# Mutating a minibinder against a DUF4240 domain-containing protein

The target, a DUF4240 domain-containing protein from Thermoactinomycetaceae (possibly one domain of it): MLAEWLITEYEQNGHLAAEGEVYLPVSAIHEFVKDCVDLNIAIIGLDYVLKQDENFYIRLNSLDCSEILASFTDWNSLVEYCNHIVLSNIEGEQTSENMEYFIPIMIEEFNWRISHLL

The starting minibinder, 89 residues long: PSNATVVGDDGEHIRLEVPDPADPDRVFVVLVRRDGDGDPIARAALVPRPDAAPVQEGDLTTPEPRSVRRDFREAVAAHLGIDAVRRAQ

The predicted pose of the binder on its target:
């Protein structure tokens, strides 16, 4: 999966959690989204993580684009729309006292096409 | 449908138990801060079921799996009557 490979490219600049998730710094969001667009990967959700005093805390707020996936018939249009929503959401959720990291939830075209058959 | 159970709410913190999908004799104890001005944030610990009740805030250092995270978010949202997930239109 290209998405899994892409995440491994960010491990050096991120935080590898005990469960194998990679927390990406918010400062990487534009580069990460550009890479997803270039690789034709859709970001369909975000979890947010706050770091305080060397501890990581999961925020209750999150983004979920999964419900709109069925309304698309063109993968490239879906990628552009979802990745745009991701940028808009993460910029709107930034504050100086909150979120320093995010966890992307990603799919590739194959995954989307399979979900349509169900 | 959430597998999480709200087991307490003292106005400052909501306490939840979420079954460990890997071990039915263990639970994640999740403490969610009720912040008047900010986003609620969550901390978790994985403990044996008999010991869940005495878990203190300082013990909440365990990263939880995404399935547990989804479960306690759903339970908190239902408990508070809020929507913590922003869904795309």
């Amino acid at each position: 999966m290209l998405a899994e490979w892409l995440i491994t490219e960010y491990e050096q600049n991120g935080h590898l959690a005990a469960e194998g998730e990679v927390y990406l710094p918010v400062s990487a969001i534009h580069e990460f989204v550009k890479d997803c667009v270039d690789l034709n990967i859709a970001i369909i959700g975000l979890d947010y993580v706050l770091k305080q005093d060397e501890n990581f805390y999961i925020r209750l707020n999150s983004l979920d684009c999964s419900e709109i996936l069925a309304s698309f018939t063109d993968w490239n249009s879906l990628v552009e729309y979802c990745n745009h929503i991701v940028l808009s959401n993460i910029e709107g959720e930034q504050t100086s006292e909150n979120m320093e990291y995010f966890i992307p939830i990603m799919i590739e075209e194959f995954n989307w096409r399979i979900s349509h058959l169900l | 449908p959430s597998n999480a159970t709200v087991v307490g709410d003292d106005g400052e913190h909501i306490r939840l138990e979420v079954p460990d999908p890997a071990d039915p004799d263990r639970v994640f104890v999740v403490l969610v801060r009720r912040d008047g001005d900010g986003d609620p944030i969550a901390r978790a610990a994985l403990v044996p079921r008999p010991d869940a009740a005495p878990v203190q805030e300082g013990d909440l250092t365990t990263p939880e799996p995404r399935s547990v995270r989804r479960d306690f978010r759903e339970a908190v949202a239902a408990h508070l009557g809020i929507d913590a997930v922003r869904r795309a239109q």

The site centers on target residues Y57 to D64. The binder's fourth strand makes backbone hydrogen bonds with target I58 and L60, and its C-terminal segment does the same with S62 and D64. Its helix lies against target I58 and L60 and reaches the acidic pair E21 and D47.

All structures and binding effects here are computed, and would take experiments to confirm. Each step mutates the template, meaning the best design so far, and is compared with it. Mutations always refer to the binder.

## Step 1: V76W

Computed binding goes down sharply with V76W. In the template, this helix valine rests against target L60, whereas the tryptophan variant has no reliably predicted binding mode. The indole ring is probably too large for the space.

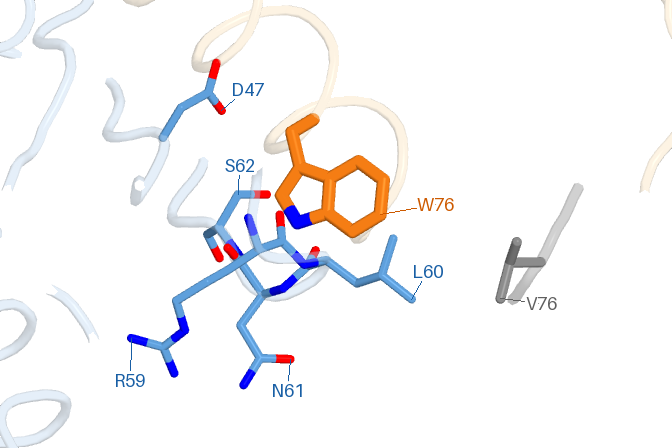
V76W laid onto the earlier design's pose, with the old side chain gray, the new one orange, and target D47, R59, L60, N61 and S62 blue. Throughout, dashed lines are the polar contacts of just the one model drawn; the text counts only contacts that most of the models share.

## Step 2: R69A

R69A is disfavored by the calculation. Binder R69 extends from the helix to form salt bridges with target E21 and D47 while lying against I58. Alanine has neither the charge nor the reach for this, and the modelled complex becomes uncertain.

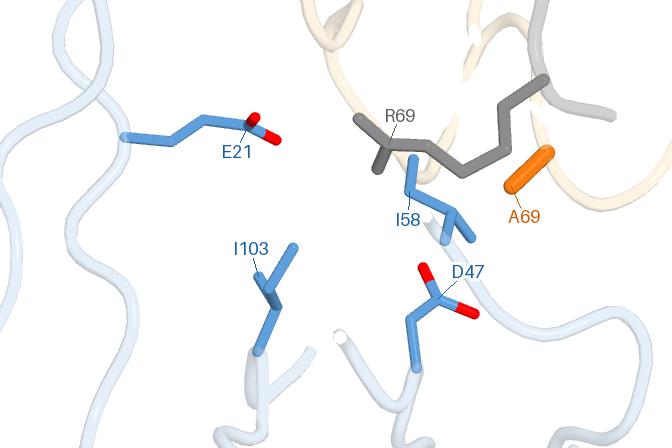
R69A with target E21, D47, I58 and I103.

## Step 3: R69I

R69I is computed to be unfavorable. Isoleucine could in principle offer target I58 a nonpolar surface, but it cannot pair with the two acids. The binder again has no dependable placement, suggesting that hydrophobicity cannot replace the salt bridges.

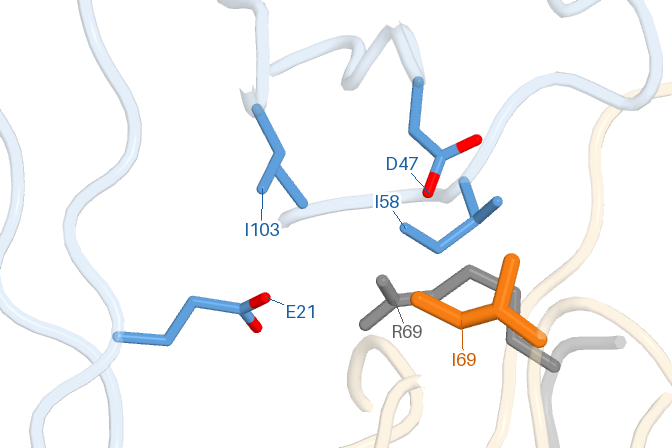
R69I beside target E21, D47, I58 and I103.

## Step 4: T61N

With T61N, computed binding goes up, and the variant becomes the template. Neither residue at this loop position makes a lasting target contact. Elsewhere, binder R33 gains a hydrogen bond to target Q52, binder D39 gains contacts with target N61, and binder R43 loses its hydrogen bond to target Y57. The benefit appears to be indirect.

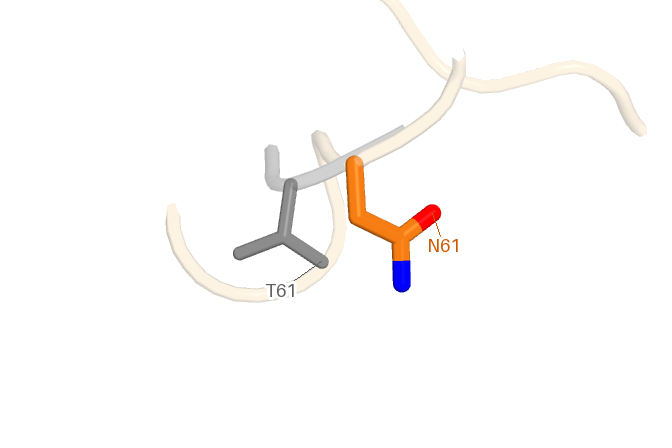
T61N, with no target residue close enough to draw.

## Step 5: R69W

The calculation disfavors R69W. The arginine bridges target E21 and D47 and sits against D47 and I58. Tryptophan is large but uncharged, and yields no trustworthy model of the complex, so bulk seems a poor substitute too.

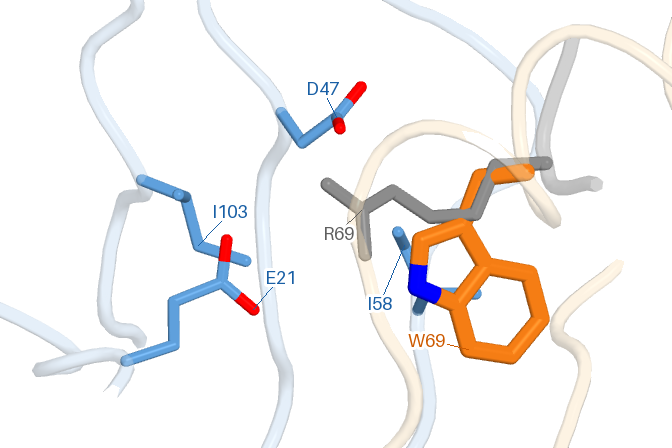
R69W near target E21, D47, I58 and I103.

## Step 6: D37N

Computed binding goes up substantially with D37N, which joins T61N in the template. This loop position has no steady hold on the target before or after. However, the salt bridge to target R59 passes from binder D39 to D35, and binder R33 gains packing and a hydrogen bond with target Y57. Removing a charge from this acidic stretch may let it settle into a better arrangement.

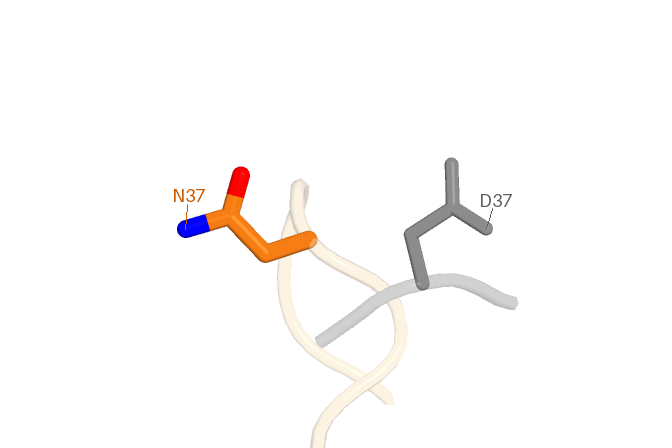
D37N, with the old binder laid onto the new pose and no target residue near enough to show.

## Step 7: F72V

F72V is computed to be unfavorable. The helix phenylalanine only grazes target I58, while valine contacts target L60. Binder A84 loses its packing on target L60 and its backbone bond to S62, and binder R66 loses a salt bridge to target E21. Although other contacts form, the ring may help position the surrounding interface.

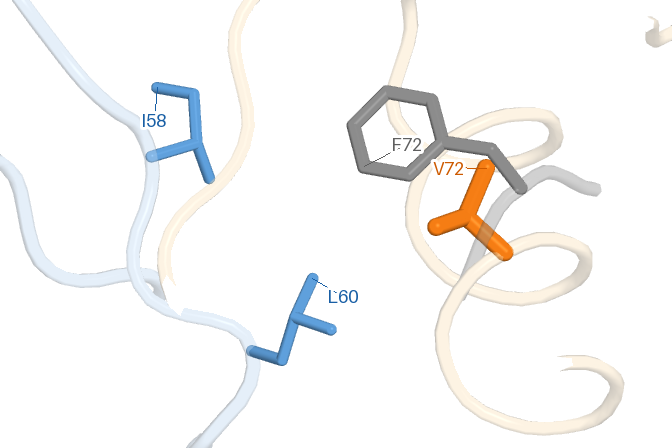
F72V with target I58 and L60.

## Step 8: V76F

V76F is strongly disfavored by the calculation. Phenylalanine still touches target L60, but the backbone bond from binder A84 to target S62 disappears, and target R59 switches from binder D35 back to D39. Together with V76W, this suggests that an aromatic ring here crowds the interface.

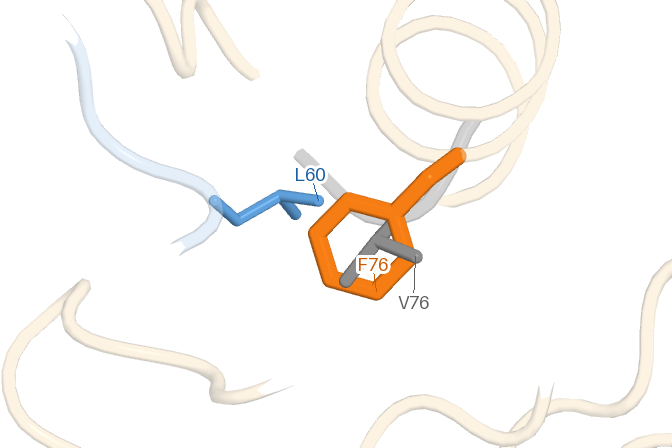
V76F beside target L60.

## Step 9: P40G

Computed binding goes down with P40G. Glycine keeps this strand position's backbone hydrogen bond to target L60 but loses proline's packing against it. Binder R33 also lets go of target Y57. Lost nonpolar surface and a more flexible backbone are both plausible costs.

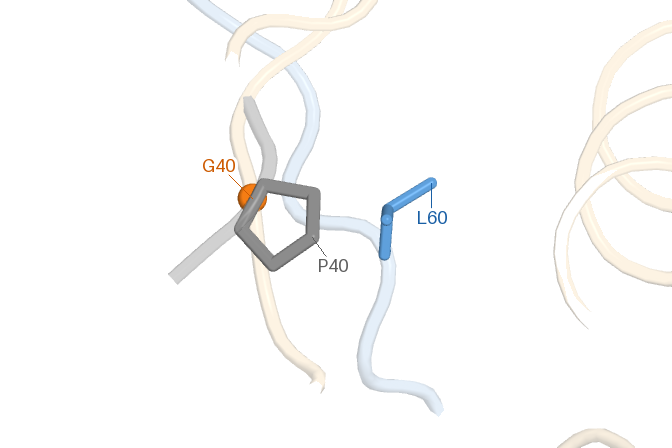
P40G next to target L60.

## Step 10: E57T

The calculation disfavors E57T. Neither side chain at this loop position consistently touches the target. Binder R33 loses its contacts with target Y57, and target R59 trades binder D35 for D39, but the contacts offer no direct explanation.

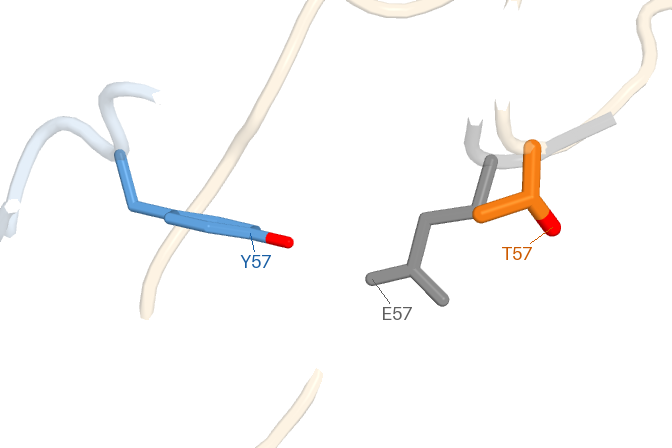
Binder E57T with target Y57.

## Step 11: E57W

E57W leaves computed binding about the same, so the template keeps glutamate. Tryptophan adds packing against target Y57, while binder R33 loses its contacts with target Q52 and Y57. The gain and the losses may cancel.

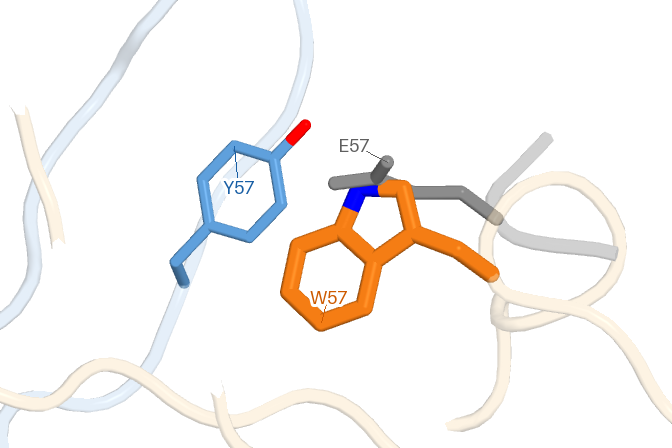
Binder E57W with target Y57.

## Step 12: P40I

P40I is computed to be roughly neutral and is not carried forward. Like proline, isoleucine provides both the backbone bond and packing with target L60. Target R59 switches to binder D39 here as it does with glycine, which points to side-chain packing as a likely difference between the two variants.

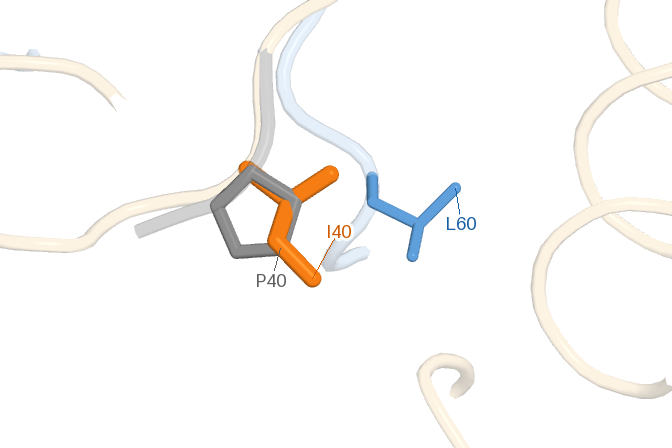
P40I next to target L60.

## Step 13: E64M

E64M is favored by the calculation and enters the template. The loop glutamate only brushes target I58, whereas methionine settles against it, a better chemical match for a nonpolar side chain. Binder F72 also gains packing on target I58, and binder R69 on target D47 and I103. This tighter cluster appears to outweigh the lost salt bridge between binder R66 and target E21.

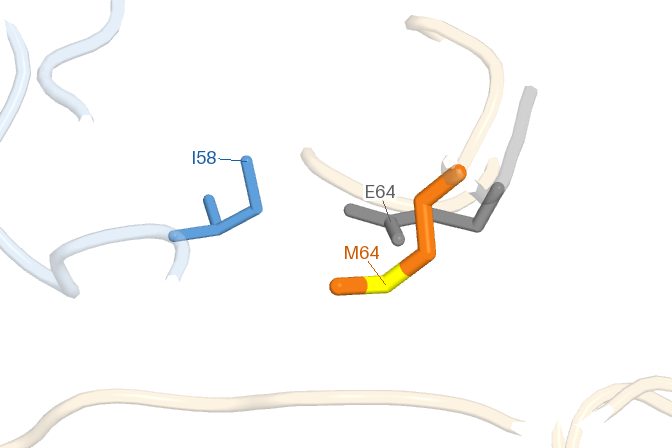
E64M beside target I58.

## Step 14: R69H

With R69H, computed binding goes down steeply. Histidine touches target I58 and hydrogen bonds to D47, but both salt bridges are gone, as is the packing on target D47 and I103. It is shorter than arginine and mostly uncharged at neutral pH, so it probably cannot satisfy the acidic pair.

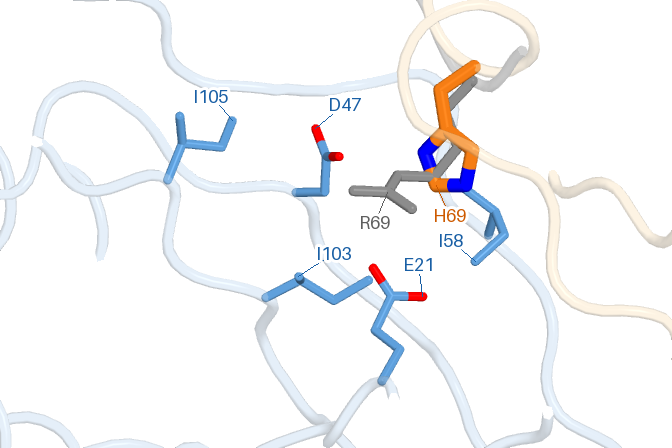
R69H with target E21, D47, I58, I103 and I105.

## Step 15: A42V

A42V is computed to be highly unfavorable. Alanine, in the fourth strand, makes a backbone hydrogen bond with target I58. Valine touches I58 but loses that bond, and binder R33 disengages from target Q52 and Y57. The branched side chain likely pushes the paired strands apart.

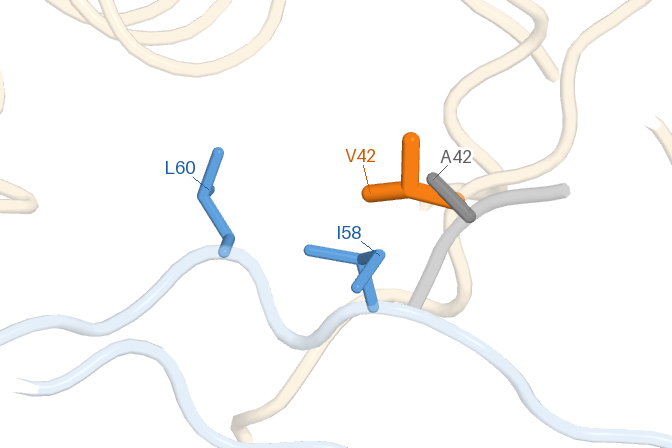
A42V near target I58 and L60.

## Step 16: R43Q

Computed binding is essentially unchanged by R43Q, and the template stays as it is. Glutamine keeps this strand position's packing on target Y57 but gives up arginine's hydrogen bond and packing with N55. Those N55 contacts seem to contribute little.

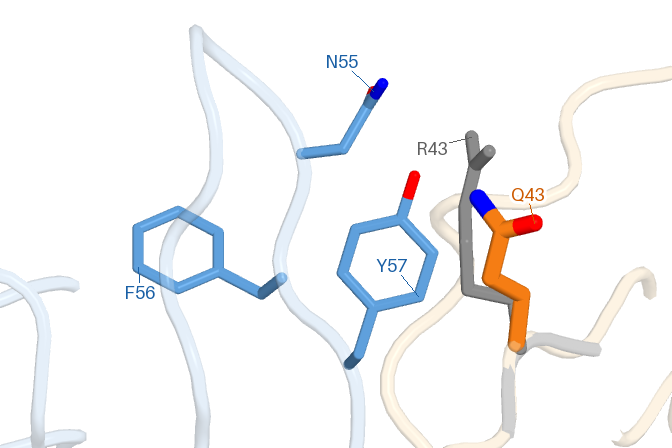
R43Q with target N55, F56 and Y57.

## T61N+D37N+E64M

The best design overall is T61N+D37N+E64M, strongly favored by the calculation over the start and with a confidently predicted interface.

Its sequence: PSNATVVGDDGEHIRLEVPDPADPDRVFVVLVRRDGNGDPIARAALVPRPDAAPVQEGDLNTPMPRSVRRDFREAVAAHLGIDAVRRAQ

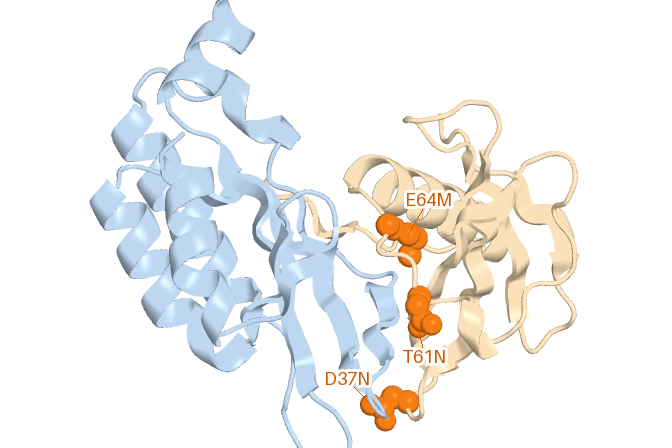
The whole complex, with the target pale blue, the binder pale orange and the T61N+D37N+E64M side chains as orange spheres.

## What this target wants from a binder

The predictions favor backbone pairing along target I58 to D64, supplied by binder positions 40, 42, 84, 86 and 88. Around target L60 and I58 they favor nonpolar side chains of fitting size: proline or isoleucine at binder position 40, alanine at 42, methionine at 64, phenylalanine at 72 and valine at 76.

The target's acidic pair, E21 and D47, is best served by binder R69, which outperforms every replacement tried; binder R73 adds another salt bridge to D47. Asparagine is favored at binder positions 37 and 61, apparently indirectly, while 43 tolerates glutamine.

The calculations argue against aromatic rings at binder position 76, valine at 42 or 72, glycine at 40, threonine at 57 and loss of the arginine at 69.